Q: The target is a DUF4265 domain-containing protein from Jiangella sp. DSM 45060, possibly just one domain of it.

Target sequence: MWARQLEESLFEICCIPFVVYDMALGDIVEASPSDHYTVLRTTRHSGRYTFRAYFGDTDHPAQAIYEQLTEAGALLEWSSPSLLAIDSADAAHAIFIAEFLGERASHGQLVYEKGFSEPLT

The binder is a nanobody, numbered sequentially along its chain, and starts as: QVQLQESGGGLVQAGGSLRLSCAASGTIFSINLMGWYRQAPGKERELVAGILSSGNTVYADSVKSRFTISRDNAKNTVYLQMNSLKPEDTAVYYCAALLKDFDSSFYWGQGTQVTVSS

This is the structural model for those sequences.
Amino acid sequence: MWARQLEESLFEICCIPFVVYDMALGDIVEASPSDHYTVLRTTRHSGRYTFRAYFGDTDHPAQAIYEQLTEAGALLEWSSPSLLAIDSADAAHAIFIAEFLGERASHGQLVYEKGFSEPLT
Amino acid sequence: QVQLQESGGGLVQAGGSLRLSCAASGTIFSINLMGWYRQAPGKERELVAGILSSGNTVYADSVKSRFTISRDNAKNTVYLQMNSLKPEDTAVYYCAALLKDFDSSFYWGQGTQVTVSS
């Protein structure tokens, strides 16, 4: 996970998180330098929301879905040929992206998870 | 194939109102969701408002309470009522639609210019 140091213990997240929950691109976090930069807390949320999508076949449906998500305004990062990290700009955008992902999941084209635990409002 | 045609853009003074329309034609019986995006000069395209398959609506924070998205299924038309317009709302507004089927991208209109003078 890439982050930019702002102060001794304050960092800005510069990538779309692949694994961790309740963290998004642009979040400001406090991390302990003495404990291998373990994240202690989020000090400021960017207002962005992360999803992760898993594909069964990366050749056909993954490329089309990638292009559609780009057209919908999402930022995207591949972790592997079948794992895509997805960044949405705000809560409204996240709800819109979740509707799109749900439609594709209903056709068996992917499985996705929310990278956040709080309901969108 | 679906075609989208926007209308209703134009020049308006700050505090004014405009109503954008997006008429859909072609094979539109499977539309999943529709939305309005905008792109200001030098900025990335952003979602402004969306109407989901459930009929629920979503709005970007910058336009919440000022803009209203609605759909007329009988006319296959989506509207964006824009009130209390600000110079920051100046952009090209694009209608977008996603079908329920996997085989299609988002369908986009050609855009309609909205210019809000101070």

Where does it sit?

A: On a mostly helical patch, where the target's Ala72, Ala92, Ile95, Phe96 and Phe100 lie beside its polar Gln68, Glu71, Glu99, Glu103 and Arg104. All structures and outcomes here are computed, so experiments could disagree. Each candidate carries swaps in the binder and is compared with the template, the best design so far.

Q: Would Leu52Asp bind better or worse than the template?

A: Far worse, by prediction. Leu52 in CDR2 rests against target Glu99, whereas the aspartate candidate finds no reliable placement. Repulsion between the two acids is a plausible cause.

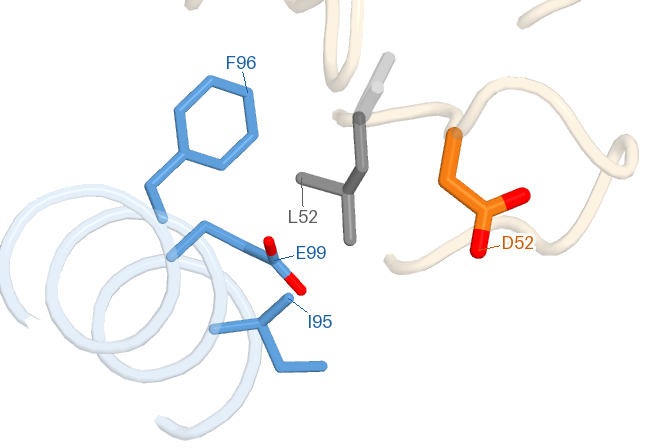
Leu52Asp near target Ile95, Phe96 and Glu99, with the old side chain gray, the new one orange and target residues blue. These views use one predicted model apiece and draw its polar contacts as dashes; a bond that most other predictions lack is treated as absent in the text.

Q: What is the effect of Ser53Leu?

A: Negative, in the model. This CDR2 serine hydrogen-bonds to target Glu99. Leucine touches the same glutamate but has no hydroxyl to offer it, which probably explains the drop.

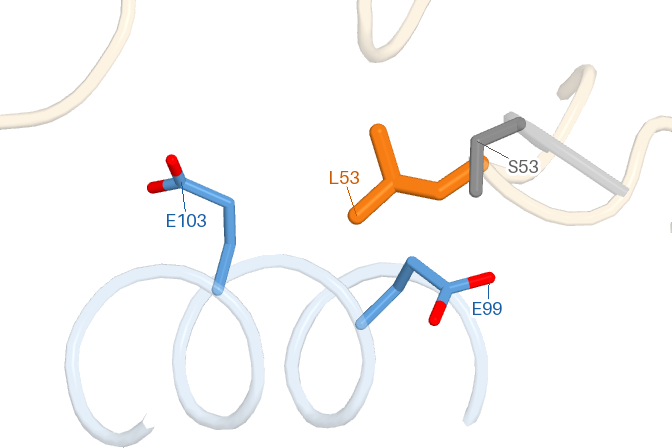
Ser53Leu with target Glu99 and Glu103.

Q: Which way does Phe102Met move binding?

A: No real change is predicted. In CDR3, Phe102 grazes target Arg104 and Gln109, while methionine lies against His107 and Gln109 without evident benefit.

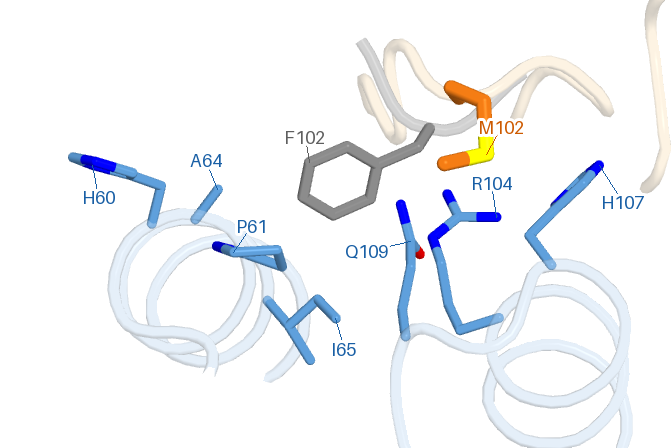
Phe102Met with target residues including Arg104, His107 and Gln109.

Q: Is Tyr59Leu better or worse?

A: Better, as computed, and it becomes the template. Either CDR2 side chain only brushes target Ala92, and binder Asp61 now approaches target Asp90, a like charge. These contacts don't explain the gain.

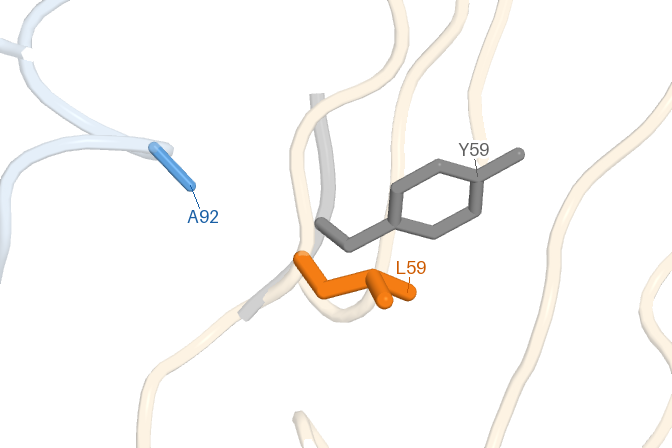
Tyr59Leu beside target Ala92.

Q: What is the effect of Val58Ala?

A: Predicted neutral. Val58 in CDR2 meets target Ala92, Ile95 and Phe96, and alanine keeps only Ala92. The extra reach appears dispensable, though valine stays.

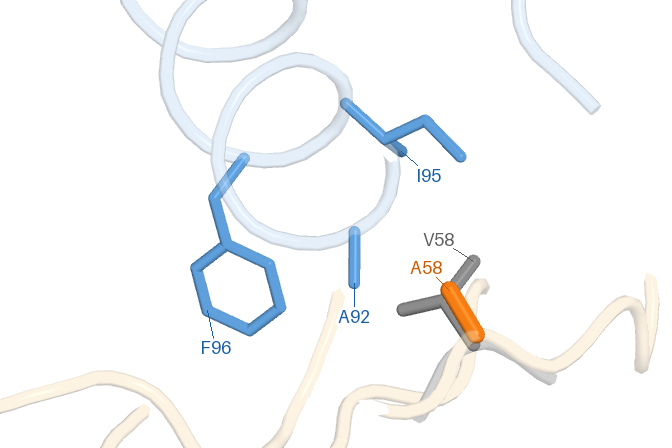
Val58Ala with target Ala92, Ile95 and Phe96.

Q: Does Phe102Tyr shift binding up or down?

A: Neither, the model says. On this template, Phe102 leans on target His107 and makes a backbone hydrogen bond with Gln109. Tyrosine instead has a backbone bond with His107, apparently an even trade.

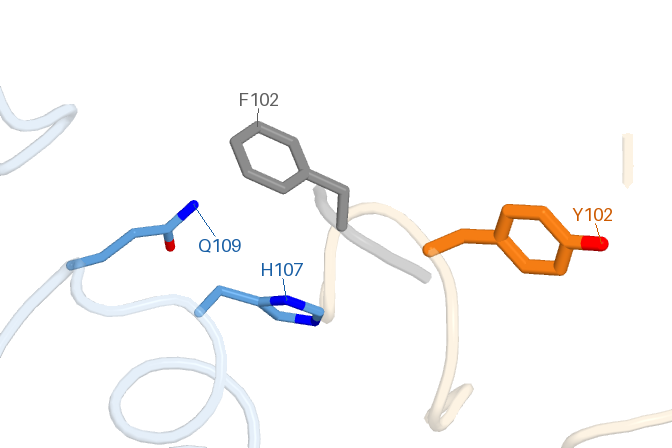
Phe102Tyr with target His107 and Gln109.

Q: Would Asp101Ser + Phe102Tyr bind better or worse?

A: Better, by prediction, and both swaps join the template. In CDR3, Ser101 keeps aspartate's backbone hydrogen bond with target His107 and adds one with Glu103. Tyr102 lies against target His107 and Gln109, with backbone bonds to Arg104 and Gln109, although binder Trp108 loses its bond to target Glu71. Tyrosine alone is neutral, so the gain points to serine or the pairing, perhaps because an acid is removed near target Glu103.

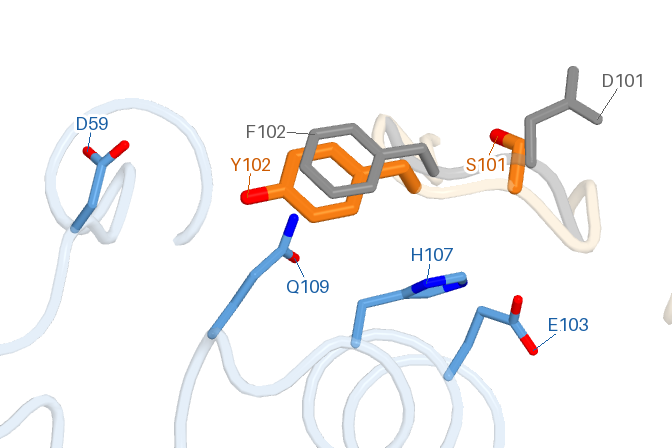
Asp101Ser + Phe102Tyr with target Glu103, His107 and Gln109.

Q: What does Ser101Pro + Ser104Ala do?

A: Negative, as modelled. Proline touches target Glu103, Arg104, His107 and Gln109 but loses Ser101's backbone hydrogen bonds. Further along CDR3, Ala104 trades a backbone bond with target Arg104 for one with Gln68. Proline's missing amide hydrogen may matter, but neither swap can be singled out.

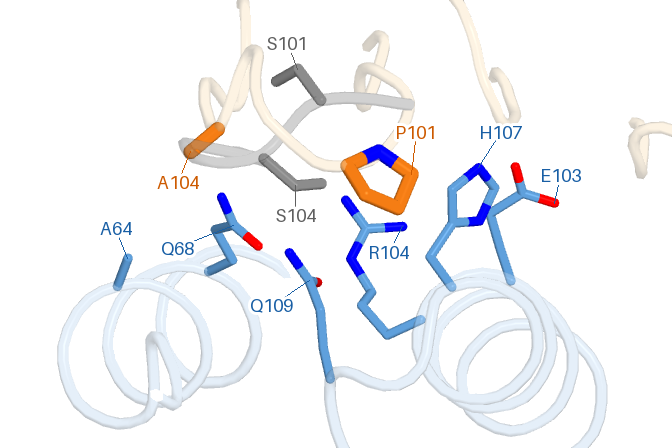
Ser101Pro + Ser104Ala near target Gln68, Glu103, Arg104 and His107, with the old binder laid onto the new pose.

Q: Which direction does binding take with Leu33Trp?

A: Sharply downward, in the prediction. Leu33 in CDR1 touches target Phe96 and Glu99, while tryptophan keeps only Phe96. The binder shifts, its Tyr37 leaves target Phe96, and hydrogen bonds to target Glu99 and Arg104 disappear. The indole seems too big for this spot.

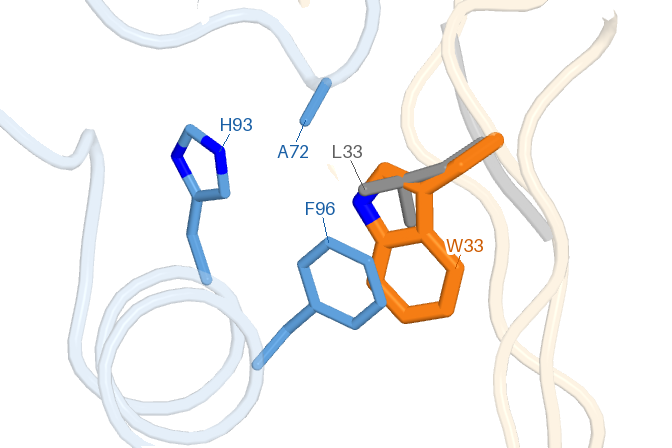
Leu33Trp near target Ala72, His93 and Phe96, with the old binder laid onto the new pose.

Q: Is Phe106Tyr better or worse than the template?

A: It is predicted to be far worse. Phe106 in CDR3 nestles among target Ala72, Phe96 and Phe100. With tyrosine the binder docks differently, placing this residue by target Asp90, Ala92 and His93. The original nonpolar site probably cannot accommodate a hydroxyl.

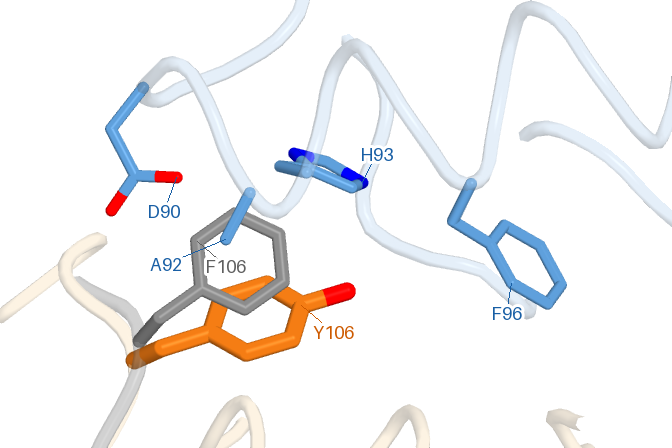
Phe106Tyr near target Asp90, Ala92, His93 and Phe96, with the old binder laid onto the new pose.

Q: What is the effect of Ser105Arg?

A: Positive, as computed, so it enters the template. This CDR3 serine hydrogen-bonds to target Gln68, whereas arginine lies against it. Binder Phe106 gains a backbone bond with that glutamine, and framework Trp108 regains its bond to target Glu71. The long side chain may help seat this end of the loop.

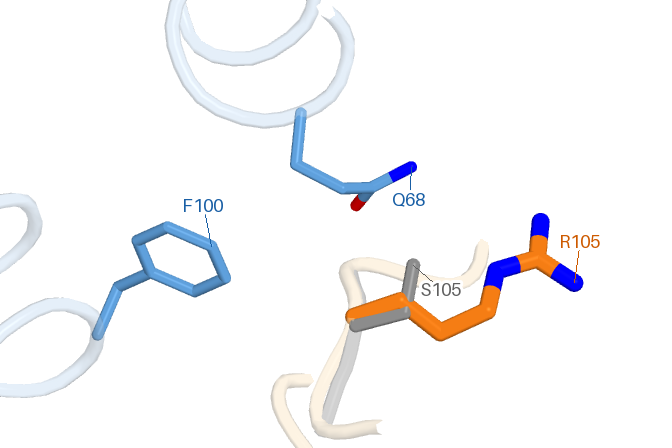
Ser105Arg with target Gln68 and Phe100.

Q: Which way does Gly35Asn move binding?

A: Steeply down, the model says. Gly35, at the end of CDR1, just grazes target Phe96, and with asparagine no dependable pose emerges. Glycine likely leaves room that a polar side chain would crowd.

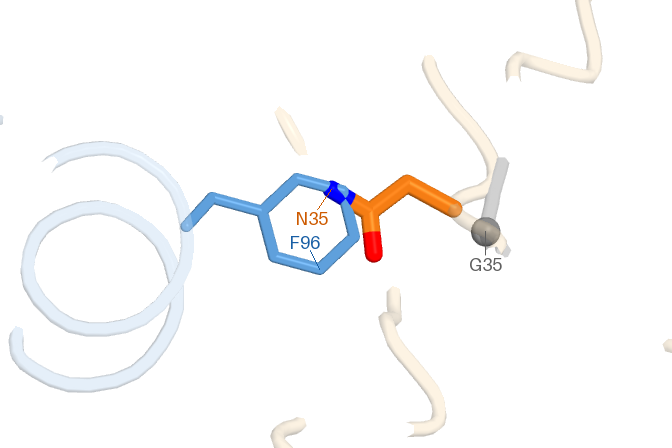
Gly35Asn near target Phe96, with the variant laid onto the earlier design's pose.

Q: Would Ser101Leu bind better or worse?

A: Worse, by prediction. Serine's backbone hydrogen bonds with target Glu103 and His107 vanish, and leucine makes no lasting contact. Alongside the aspartate and proline results, this suggests that a small, neutral, polar residue suits the loop here.

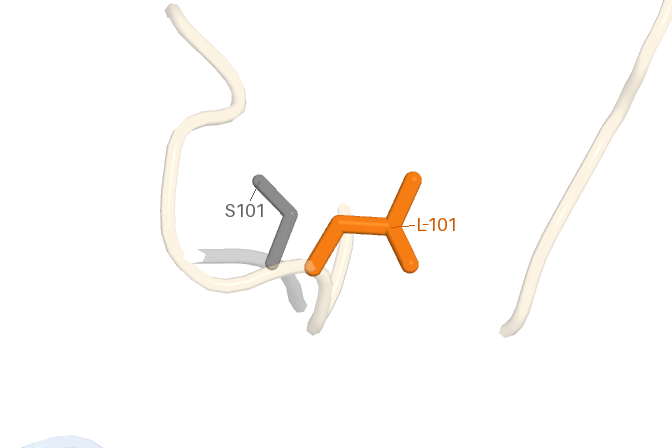
Ser101Leu, with the old binder laid onto the new pose and no target residue close enough to draw.

Q: What does Arg105Gly do?

A: Negative, as modelled. Glycine hardly reaches target Gln68, where arginine rests. Binder Ser101 also loses its bond to target His107, and Tyr102 its packing against target Gln109, consistent with a looser CDR3.

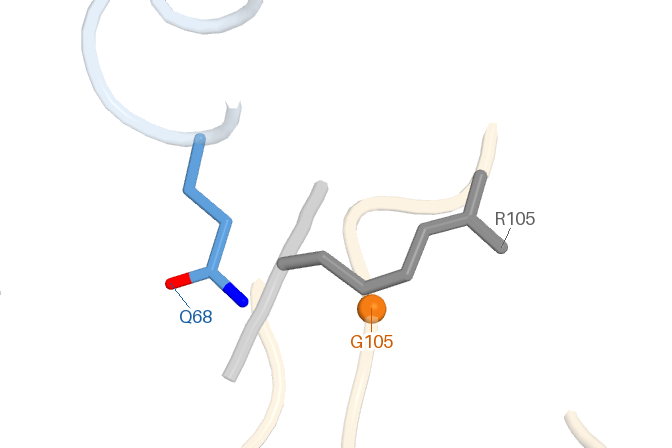
Arg105Gly beside target Gln68, with the old binder laid onto the new pose.

Q: Does Asn32Ser send binding up or down?

A: No clear movement is predicted. Asn32 in CDR1 hydrogen-bonds to target Glu99, which serine only skims, so that bond seems expendable.

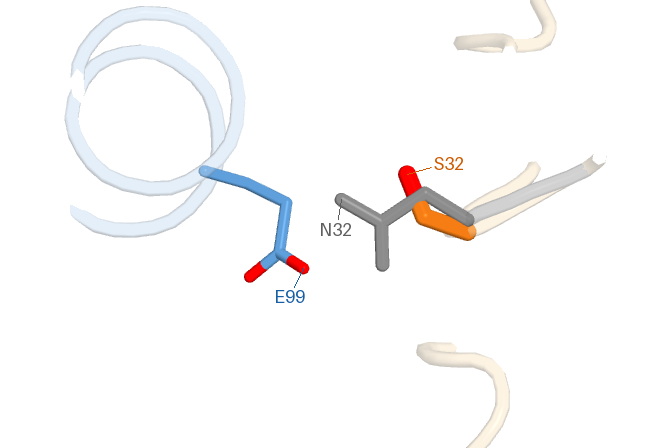
Asn32Ser beside target Glu99.

Q: Is Gly50Phe + Lys100Tyr better or worse?

A: Far worse, as computed. In CDR2, Gly50 scarcely meets target Phe96. Phenylalanine presses against both it and Ile95, while binder Leu52 and Val58 lose contacts with that pair. In CDR3, tyrosine largely gives up lysine's contact with target Glu103. Crowding, the lost positive charge or both could be responsible.

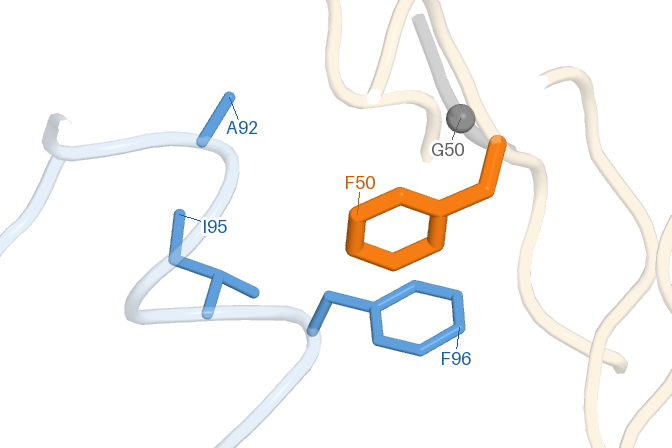
Gly50Phe with target Ala92, Ile95 and Phe96.

Q: What is the effect of Leu59Asp + Phe106Ile?

A: Negative, in the prediction. Residue 59 still only brushes target Ala92. Isoleucine touches target Gln68 and Phe100 but loses the ring's contacts with Ala72 and Phe96 and the backbone bond with Gln68. That loss is a plausible cause, though the aspartate may contribute.

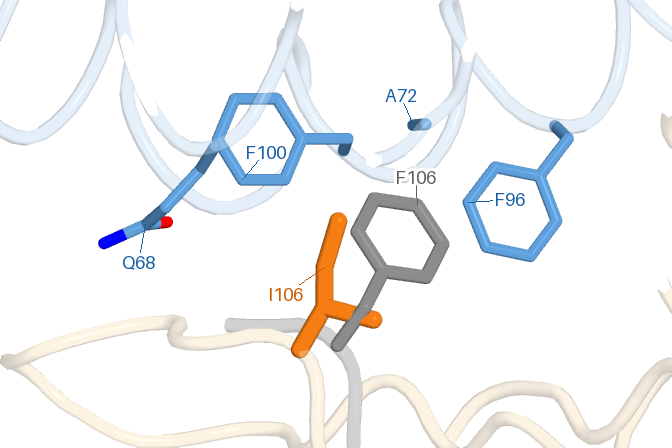
Phe106Ile with target Gln68, Ala72, Phe96 and Phe100.

Q: Which direction does binding take with Phe106Met?

A: Downward, as modelled. The binder shifts, and methionine lies by target Glu71 and Ala72, out of contact with Phe96 and Phe100. Given tyrosine and isoleucine too, this site seems to want a plain aromatic ring.

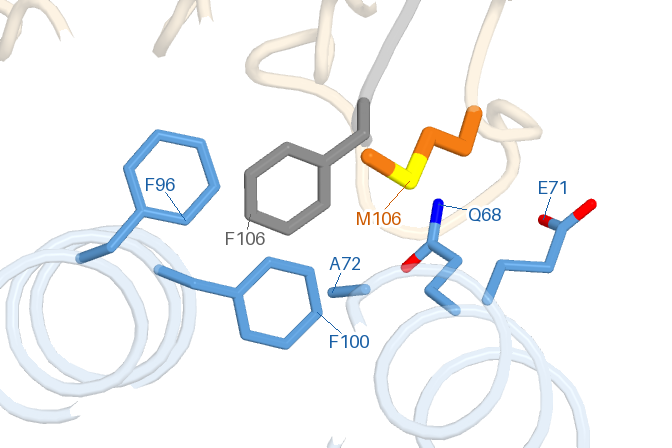
Phe106Met with target Gln68, Glu71, Ala72, Phe96 and Phe100.

Q: Would Leu59Tyr bind better or worse?

A: About the same, by prediction, so leucine stays. Both residues graze target Ala92, and binder Asp61 loses both its backbone bond with target Asp90 and their like-charge proximity. Leucine's earlier advantage may therefore depend on the surrounding sequence, or be less firm than it looked.

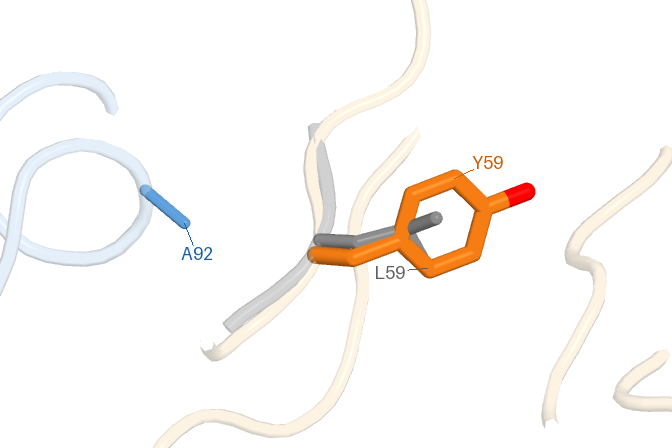
Leu59Tyr beside target Ala92.

Q: Which design is best overall?

A: The one carrying Tyr59Leu + Asp101Ser + Phe102Tyr + Ser105Arg. It is predicted to bind far better than the start, with a confidently modelled interface.

Final sequence: QVQLQESGGGLVQAGGSLRLSCAASGTIFSINLMGWYRQAPGKERELVAGILSSGNTVLADSVKSRFTISRDNAKNTVYLQMNSLKPEDTAVYYCAALLKSYDSRFYWGQGTQVTVSS

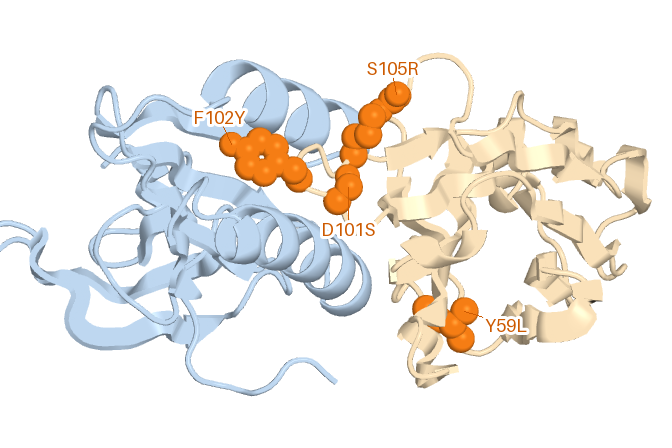
The final complex, with the target pale blue, the binder pale orange and side chains that differ from the start as orange spheres.

Q: What does this target want from a binder?

A: The predictions favor a close, nonpolar fit around target Phe96, supplied by binder Leu33, Tyr37, Leu47 and especially Phe106, which also reaches target Ala72 and Phe100. Glycines at binder positions 35 and 50 appear to leave needed room, though the evidence for 50 comes from a paired swap.

Around that core, they favor binder Leu52 near target Ile95, a hydrogen-bonding serine at 53, a small neutral serine at 101 by target Glu103 and His107, and a long arginine at 105 against target Gln68. Binder positions 32, 58 and 102 tolerate the modest changes tried, and the preference at 59 is uncertain.

They argue against an acid at binder position 52, added bulk at 33 or 35, leucine at 53 or 101, glycine at 105, and replacing Phe106, even with tyrosine.